# Reshaping an antibody interface on an ABM domain

The surface this antibody Fv covers runs from an acidic loop, across a helical face, to hydrophobic side chains on neighboring β-strands. It belongs to a eukaryotic ABM domain-containing protein. All structures and outcomes here come from computation, and none has been measured at the bench.

Target: MGTGVFVTVTVPADKVEEFLKVMEADVKGSRAEKGCQRFDLLDLGDNKFSFYEVYEDADAMAHHKTLPHYKGWADFKAANMDTVGASQTVVKFATAGPFP

Starting design: VH: QVQLVQSGGEVKKPGASVKVSCKASGYTFDKSFFSWVRQAPGQGLEWMGWINRGRGYTNYEQKFQGRVTMTTDTSTGTAYMELRSLTSDDTAVYYCARQELLRSGSGSIYGMAVWGQGTTVTVSS VL: DIQLTQSPDSLAVSLGERATINCKSSQSLYDAEYDGNLLAWYQQKPGQPPKLLIYWASTRESGVPDRFSGSGSGTDFTLTISSLQAEDVAVYYCQQTYLVPLTFGGGTKVDIK

Predicted starting complex, target first:
């Protein structure tokens, strides 16, 4: 039974290039984690992006938050708190059926 | 009812290693992160790193990277912290502590609710 | 790494009076995923391990007296002891649980005036 989050942010136009570099590392690093079942970056248009994340359990999710690729995202958000950080929404969920 | 019982104090010479044990009782070992925190005499608390027993994940504070190894023994419910190449700056009380997660499935980490009694390591020539 | 700065380094408060301890973070500890501020407070008496008082900035750990309360958000946090008792003489530490390494504040010693 997977534990997941759906994160959405809006990124200022002048920060999109940096954001995409940070998130490329986060996506690649996350997908390499044994306990990460899904990590997809979604482009919603108009500099709005979502992260679709699923982990095997709470331990795997907590572990993800200790890793350099997560820290890269956290640092980027902290540096852009008034824009990116303020725009952030999170929907938490459990997977409802077979997953992956 | 969860208790963390640590191994006894040790006196070491510079350059030696120390391995401190932390035995969990009254709780399943497989659902938590165990942090190691040290405190030099008269000083504050310093987080050294943690290990997840269930998945074997580790994360070490940068200043200890290369000198510390944290392990677990599932069969005994015991966590270990080994610190190598000791100097007098490593003289401290070493604590293990259980890092808690909420059962709600959010994966929240909220603090260290259960601590071992501490292990005094003295490094002197 | 996230730095936590506690103030004051020490304070003396008369029995029954209010003690206020501040903790400032070098960056926001608010996490939208958890909808909370990932900061904890500990009490430590001589020769003892730390004792968890408060987690998520304002949630009191089970068994902790009502006189202990935590408040604040973002970068600024406060531990308040509403009516200081003799057994509250200790050193108090804040800790952020937002990012590894899980750093602690430098501590605040509370004494009776």
């Amino acid at each position: 039974m997977g534990t997941g989050v759906f994160v959405t942010v809006t990124v200022p136009a002048d920060k999109v290039e940096e954001f995409l570099k940070v998130m490329e590392a986060d996506v690649k690093g996350s997908r390499a984690e044994k306990g990460c079942q899904r990590f997809d970056l979604l482009d919603l248009g108009d500099n709005k992006f979502s992260f679709y994340e699923v982990y095997e359990d709470a331990d795997a999710m907590a572990h993800h938050k200790t890793l350099p690729h997560y820290k890269g995202w956290a640092d980027f958000k902290a540096a852009n708190m008034d824009t990116v950080g303020a725009s952030q929404t999170v929907v938490k969920f459990a997977t409802a059926g077979p997953f992956p | 009812q969860v208790q963390l019982v640590q191994s006894g104090g040790e006196v070491k010479k510079p350059g030696a290693s120390v391995k401190v044990s932390c035995k969990a009782s009254g709780y399943t070992f497989d659902k938590s992160f165990f942090s190691w925190v040290r405190q030099a005499p008269g000083q504050g608390l310093e987080w050294m790193g943690w290990i997840n027993r269930g998945r074997g994940y580790t994360n070490y504070e940068q200043k200890f990277q290369g000198r510390v190894t944290m392990t677990t023994d599932t069969s005994t419910g015991t966590a270990y912290m080994e610190l190598r190449s000791l100097t007098s700056d490593d003289t401290a009380v070493y604590y293990c502590a259980r890092q808690e997660l909420l059962r709600s499935g959010s994966g929240s980490i909220y603090g260290m609710a259960v601590w071992g009694q501490g292990t005094t390591v003295t490094v002197s020539s | 790494d996230i730095q936590l700065t506690q103030s004051p380094d020490s304070l003396a408060v008369s029995l029954g009076e209010r003690a206020t301890i501040n903790c400032k973070s070098s960056q926001s500890l608010y996490d939208a995923e958890y909808d909370g501020n990932l900061l904890a407070w500990y009490q430590q008496k001589p020769g003892q391990p730390p004792k968890l008082l408060i987690y998520w900035a304002s949630t009191r750990e089970s068994g902790v007296p009502d006189r202990f309360s935590g408040s604040g958000s973002g970068t600024d946090f406060t531990l308040t002891i509403s009516s200081l008792q003799a057994e509250d003489v200790a050193v108090y530490y804040c800790q952020q649980t937002y990012l590894v390494p899980l750093t602690f504040g430098g501590g605040t010693k509370v004494d009776i005036k």

Numbering is sequential along each chain. Antibody residues carry VH or VL, and unprefixed residues belong to the target.

At the start, VH covers the acidic E56, D57 and D59 and the helix through T66. VL reaches K65, the helical Y70 and A74, and the strand residues V5 and V90. Each variant is compared with the baseline, the best design so far, and its replacements carry forward only if it becomes the new baseline.

## 1. Two positions in CDR-H2

With VH N52H and VH R55K, the antibody is predicted to bind far more tightly. VH H52 keeps the asparagine's hydrogen bond and packing with D59. VH K55 retains the salt bridges to E56 and D57, but lies against D59 where arginine lay against E56. Elsewhere, the VH S106 backbone gains a hydrogen bond to K65.

The pair may fit the acidic patch better, though these modest contact changes do not fully explain so large a gain, and neither replacement can be credited alone. This becomes the baseline.

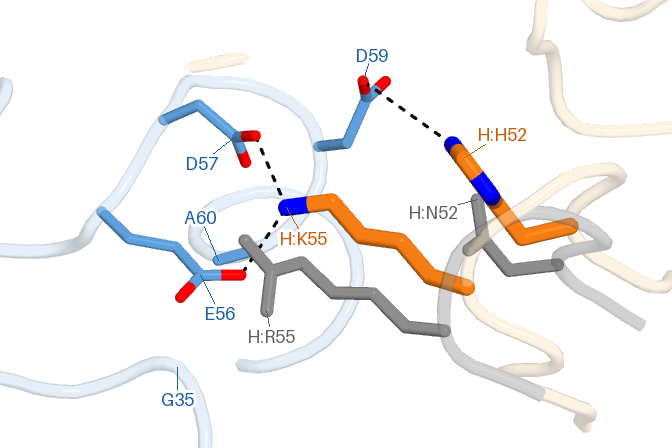
VH R55K and VH N52H near E56, D57 and D59, with old side chains in gray, new ones in orange and the target in blue. In every panel, a dashed line is a polar contact in that particular model; the text counts only contacts that most of the models share.

## 2. CDR-H2, CDR-H3 and CDR-L3

Combining VH Y57F, VH N59R, VH R103I and VL L99K gives a far poorer predicted binder. In the baseline, VH Y57 rests on A60 and H63, VH N59 hydrogen-bonds to the T66 backbone, VH R103 forms a salt bridge with D59, and VL L99 covers Y70 and A74. The variant has no reliable placement, so its contacts are unknown. Removing a charge pair and putting lysine on a hydrophobic patch are both plausible costs.

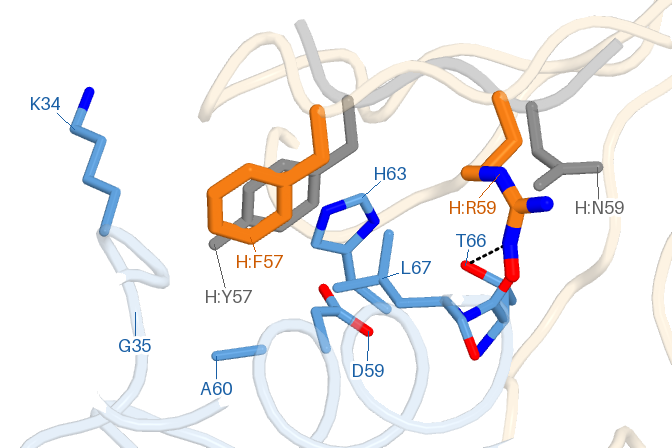
VH Y57F and VH N59R near A60, H63 and T66.

## 3. CDR-H2 and CDR-L1

VH H52S and VL D31Y are expected to hurt badly. The binding mode becomes uncertain. Serine may be too short to reproduce the histidine's hydrogen bond and packing with D59. Tyrosine, meanwhile, puts a bulky ring where a small acid only grazed K65.

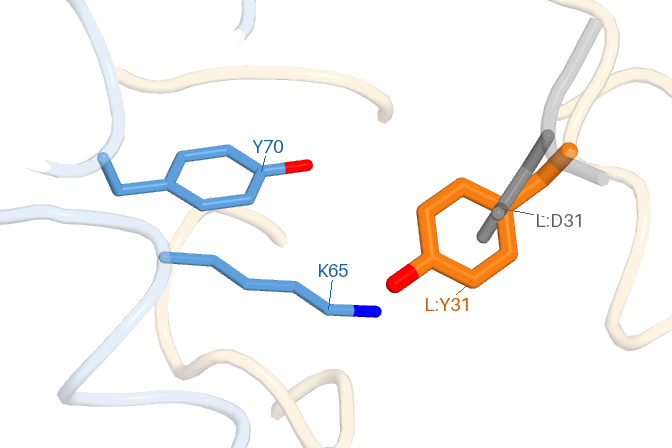
VL D31Y near K65 and Y70, with the variant laid onto the baseline pose.

## 4. Neighbors in CDR-H2

VH T58K with VH N59I leaves predicted binding about unchanged. Both threonine and lysine at VH 58 merely brush H63. VH I59 stays against T66 but cannot make the asparagine's hydrogen bond, while VH Y57 gains a hydrogen bond to E56 and contact with D59. The bond to T66 seems dispensable, or its loss is offset. The baseline stays.

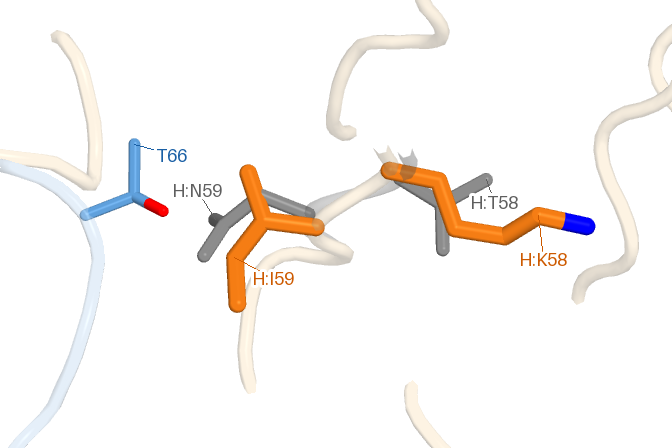
VH N59I and VH T58K, shown with T66.

## 5. CDR-H2 and three CDR-H3 positions

Together, VH Y57I, VH R103Y, VH G105A and VH G107D are predicted to destabilize the complex greatly. No dependable structure emerges. The variant gives up the ring over A60 and H63 and the charge facing D59. It also alters VH G105, whose backbone bonds to T3, and VH G107, which skims A58, M61 and A62. An aspartate there may be crowded or repelled by nearby target acids.

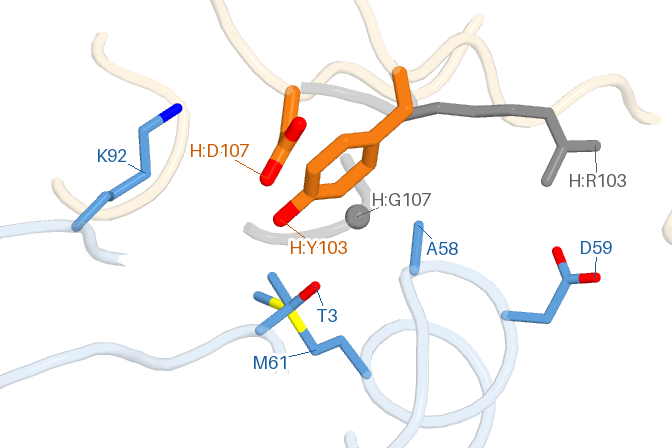
VH R103Y and VH G107D near A58, D59 and M61.

## 6. CDR-H3 and CDR-L3

The variant carrying VH R103P and VL Y98R is predicted to bind much more weakly. Its position on the target is unresolved. Proline cannot form the salt bridge to D59 and restricts the loop's backbone. VL Y98 lightly touches K77, so arginine there could bring like charges together.

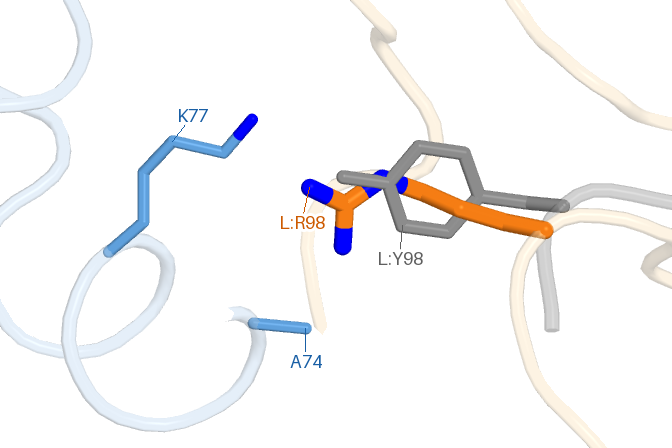
VL Y98R beside A74 and K77.

## 7. CDR-H2 and CDR-L3

VH Y57L and VL L99I make a much poorer predicted binder. Both new side chains are hydrophobic, yet the antibody finds no clear pose. Shape may matter: leucine lacks the flat ring that lay on A60 and H63, and isoleucine branches closer to the backbone than the leucine covering Y70 and A74.

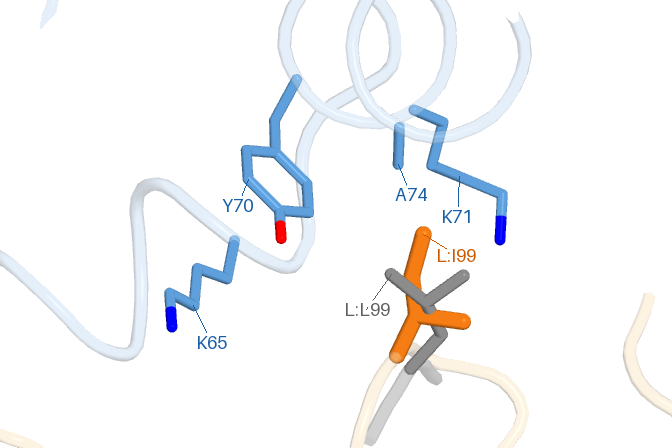
VL L99I near Y70, K71 and A74.

## 8. All three VH loops and CDR-L3

A large loss of predicted binding follows VH F33Y, VH H52S, VH S106G and VL L99I. The complex is too uncertain to read. VH F33 in CDR-H1 sits against D59 and A62, where an added hydroxyl may not fit, and glycine could loosen the VH 106 backbone that bonds to K65. The other two replacements also appeared in weaker variants, so the cause remains open.

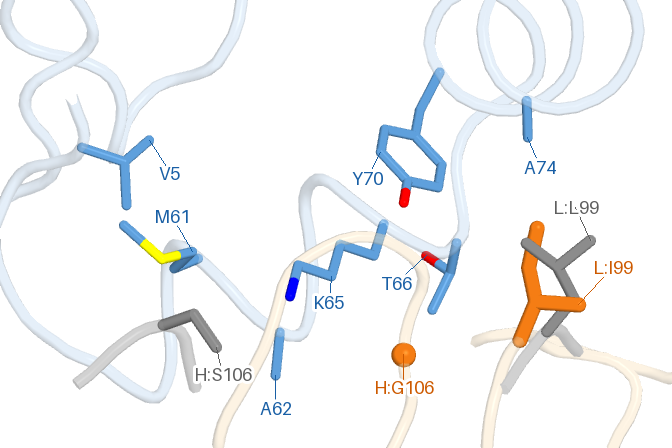
VL L99I and VH S106G near K65, Y70 and A74, with the variant laid onto the baseline pose.

## 9. CDR-H2, CDR-H3 and CDR-L1

VH Y57M, VH G107D, VL A32L and VL E33R are expected to hurt severely. No trustworthy pose remains. In the baseline, VL E33 lies across V5 and V90, pairs with K65 and bonds through its backbone to K92. Reversing its charge between two lysines is a likely liability. Leucine may also crowd Q88, which VL A32 touches, while the VH replacements again remove a ring and add an acid beside the helix.

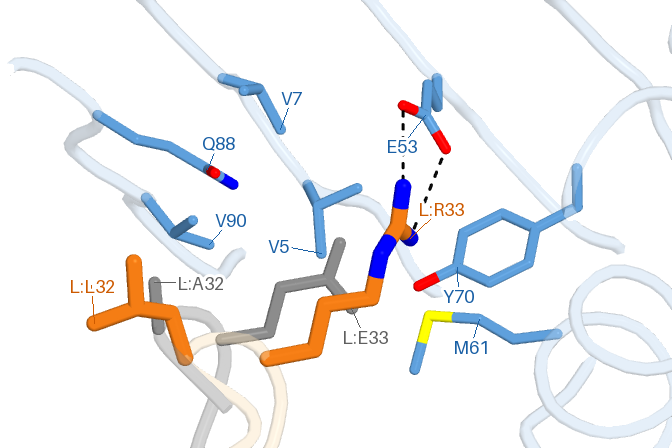
VL E33R and VL A32L near V5, Q88 and V90.

## 10. Across the VH loops

With VH F33Y, VH H52S, VH K55S and VH S106G, the complex is predicted to be far less stable. The antibody cannot be placed reliably. Three of the altered residues touched D59, and serine at VH 55 cannot supply the salt bridges to E56 and D57. Weakening several contacts with the acidic patch at once probably contributes.

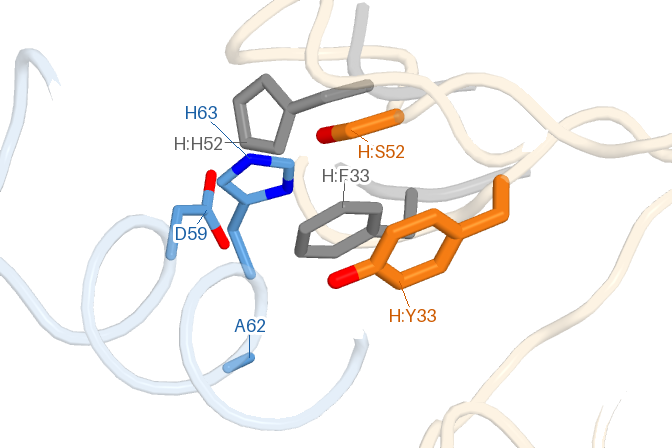
VH F33Y and VH H52S near D59, A62 and H63.

## 11. CDR-H3 and CDR-L1

VH R103E plus VL S28R is predicted to bind more weakly. The salt bridge to D59 disappears, and the glutamate finds no lasting partner, as might be expected of an acid facing an acid. VL R28 settles against M81, which serine only grazed, but this apparently does not compensate.

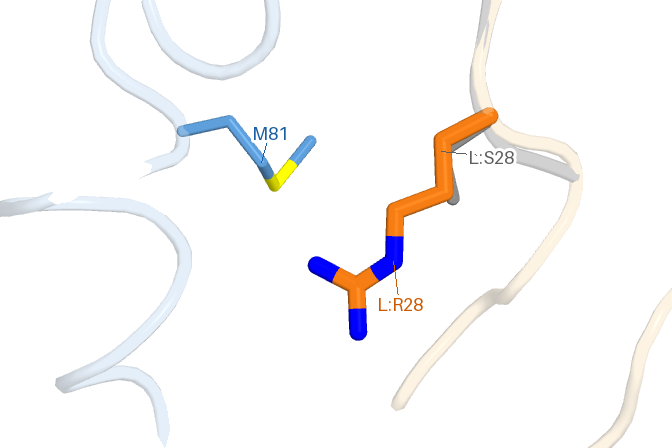
VL S28R beside M81.

## 12. Two positions in CDR-H3

VH R103Q and VH S108K yield a poorer predicted binder. Glutamine reaches D59 with a hydrogen bond in place of the salt bridge. VH K108 loses the serine's slight contact with K65, perhaps through repulsion, while VH F33 gains contact with H63. Alongside variant 11, this suggests that positive charge at VH 103 is useful in this baseline.

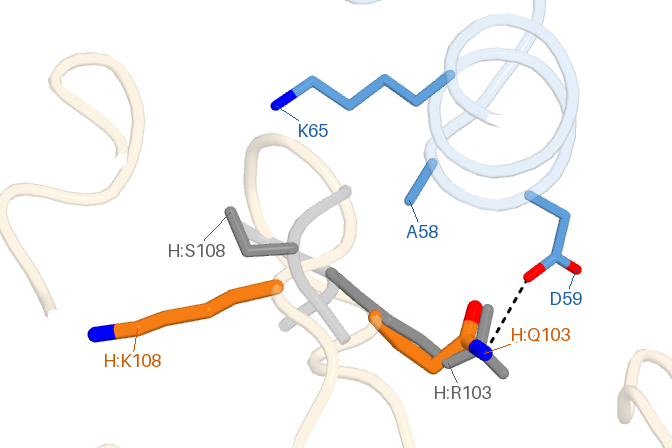
VH R103Q and VH S108K near D59 and K65.

## 13. CDR-H2, CDR-H3 and CDR-L1

The set VH Y57G, VH L101P, VH G105A and VL D31G is predicted to destabilize the complex sharply. Its arrangement is left unclear. The glycines strip away the ring on A60 and H63 and the acid near K65, and alanine adds a methyl near T3. Proline may distort CDR-H3 where VH L101 rested on A58 and D59.

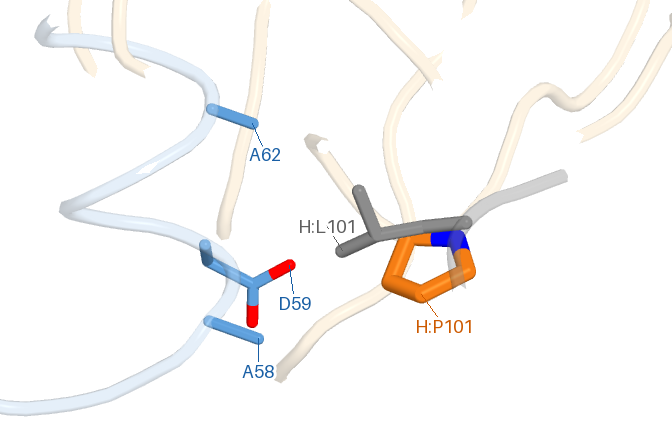
VH L101P near A58, D59 and A62, with the variant laid onto the baseline pose.

## 14. CDR-H1 and CDR-H3

Predicted binding is much weaker with VH F33K and VH G105Y. No well-defined complex forms in the model. Although lysine might pair with D59, it sacrifices the flat surface that covered D59 and A62. A rigid tyrosine ring may also be hard to accommodate beside T3.

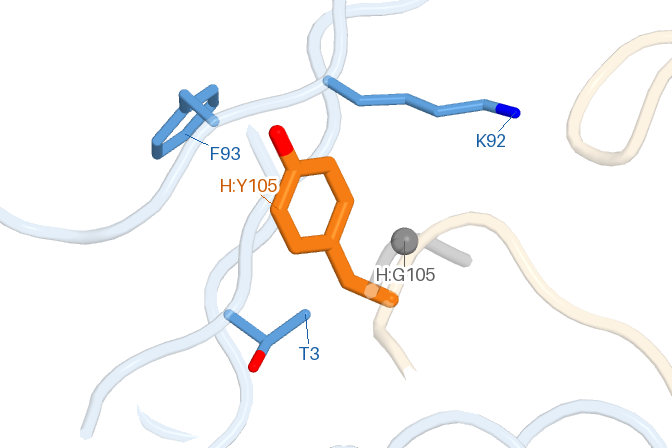
VH G105Y near T3, K92 and F93.

## 15. CDR-H2 and three CDR-H3 positions

VH N59Y, VH L101I, VH L102Y and VH G105K give a better predicted binder. Where VH L102 only skimmed A58, tyrosine lies against A58 and D59 and hydrogen-bonds to D59. VH I101 keeps contact with D59 but leaves A58. VH Y59 covers T66 without the old hydrogen bond, echoing variant 4.

VH K105 only brushes T3, and the backbone bonds from VH 105 to T3 and VH 106 to K65 are both lost, so neither appears essential. VL E33 adds packing against K92. The fuller coverage of D59 is a plausible source of the gain, though no replacement is isolated. All four enter the baseline.

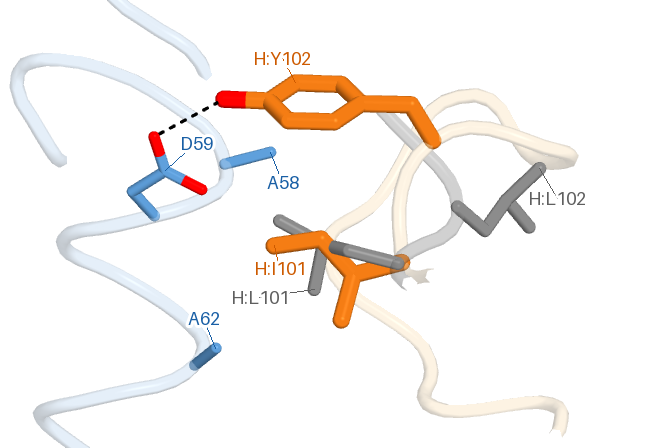
VH L101I and VH L102Y near A58, D59 and A62.

## 16. CDR-H2, CDR-H3, CDR-L1 and CDR-L3

Introducing VH Y59F, VH Y102I, VL Y34K and VL L99M is expected to hurt greatly. The antibody shifts on the target. VL M99 moves from Y70 and A74 to P68 and K71, and VH F59 from T66 to L67. VH I102 loses A58 and D59, and VL K34 loses the tyrosine's light contact with K92.

VH F33 trades D59 and A62 for H63, VH I101 leaves D59, and VH K55 and VH Y57 reach the target's K34. These new contacts seem a poor exchange for those around D59.

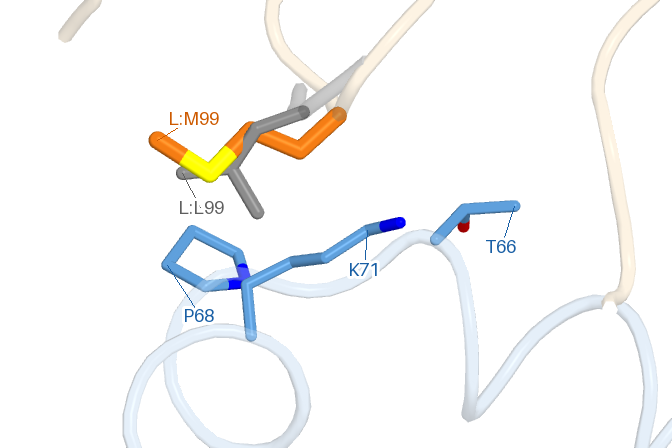
VL L99M near T66, P68 and K71, with the baseline antibody laid onto the new pose.

## 17. CDR-H2 and CDR-L1

VH Y57T with VL Q27F is predicted to bind far more weakly. The pose is again indeterminate. Threonine keeps a hydroxyl but probably cannot span A60 and H63 as tyrosine does. Phenylalanine adds bulk where glutamine had only a glancing contact with A78.

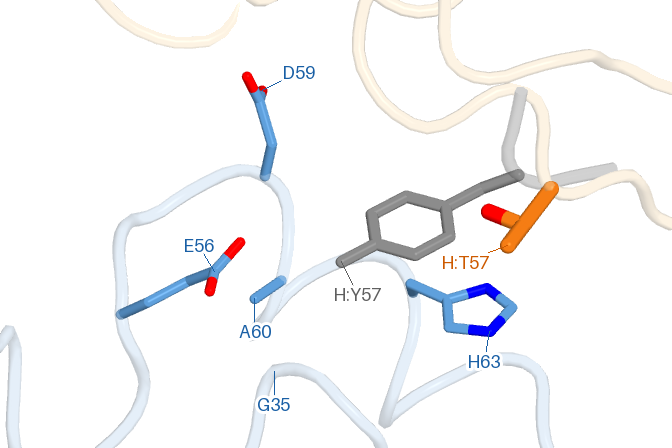
VH Y57T near A60 and H63, with the variant laid onto the baseline pose.

## 18. CDR-L1 and CDR-L3

The pair VL D31N and VL L99V is predicted to destabilize the complex substantially. The antibody slides much as in variant 16. VL V99 leaves Y70 and A74 for L67, P68 and K71, and the light contact at VL 31 moves from K65 to K71. VH F33 again swaps D59 and A62 for H63, VH K55 and VH Y57 meet the target's K34, and VH Y59 loses T66. Both shifted variants replace VL L99, suggesting that this leucine helps hold the antibody in register.

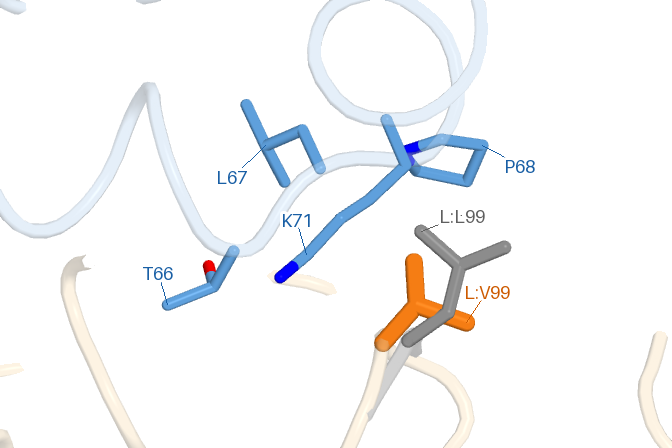
VL L99V near L67, P68 and K71, with the baseline antibody laid onto the new pose.

## The resulting design

Variant 15 is the best overall, with a confidently modelled interface and far tighter predicted binding than the start. It carries VH N52H, R55K, N59Y, L101I, L102Y and G105K, and VL is unchanged.

Final design: VH: QVQLVQSGGEVKKPGASVKVSCKASGYTFDKSFFSWVRQAPGQGLEWMGWIHRGKGYTYYEQKFQGRVTMTTDTSTGTAYMELRSLTSDDTAVYYCARQEIYRSKSGSIYGMAVWGQGTTVTVSS VL: DIQLTQSPDSLAVSLGERATINCKSSQSLYDAEYDGNLLAWYQQKPGQPPKLLIYWASTRESGVPDRFSGSGSGTDFTLTISSLQAEDVAVYYCQQTYLVPLTFGGGTKVDIK

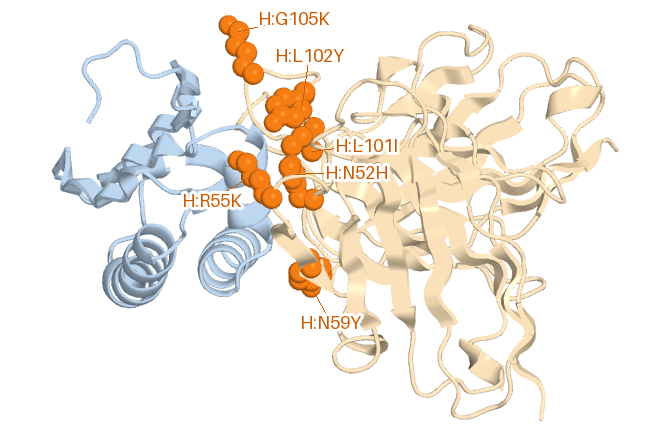
The whole final complex, with the target in pale blue, the antibody in pale orange and side chains that differ from the start as orange spheres.

## What this target wants

Replacements always came in groups, so preferences at single positions are inferences. The predictions favor surrounding D59 with hydrogen-bonding rings, VH H52 and VH Y102, supported by hydrophobic VH F33 and VH I101. They favor a positive residue at VH 55 for E56 and D57. Arginine at VH 103 also looks worth keeping, although its salt bridge is not among the final design's firm contacts.

Along the helices, they favor tyrosine at VH 57 over A60 and H63, and leucine at VL 99 over Y70 and A74. Every variant altering either fared far worse. T66 suits nonpolar contact from VH W50, VH Y59 and VL V100, and K77 takes a hydrogen bond from VL Y98. Toward the strands, glutamate at VL 33 pairs with K65 while covering V5, V90 and K92, next to a small VL A32 at Q88.

The predictions argue against reversing paired charges, shrinking VH 52 to serine, and placing prolines or acids in the CDR-H3 positions facing the acidic helix. Even hydrophobic swaps at VH 57 and VL 99 are best avoided.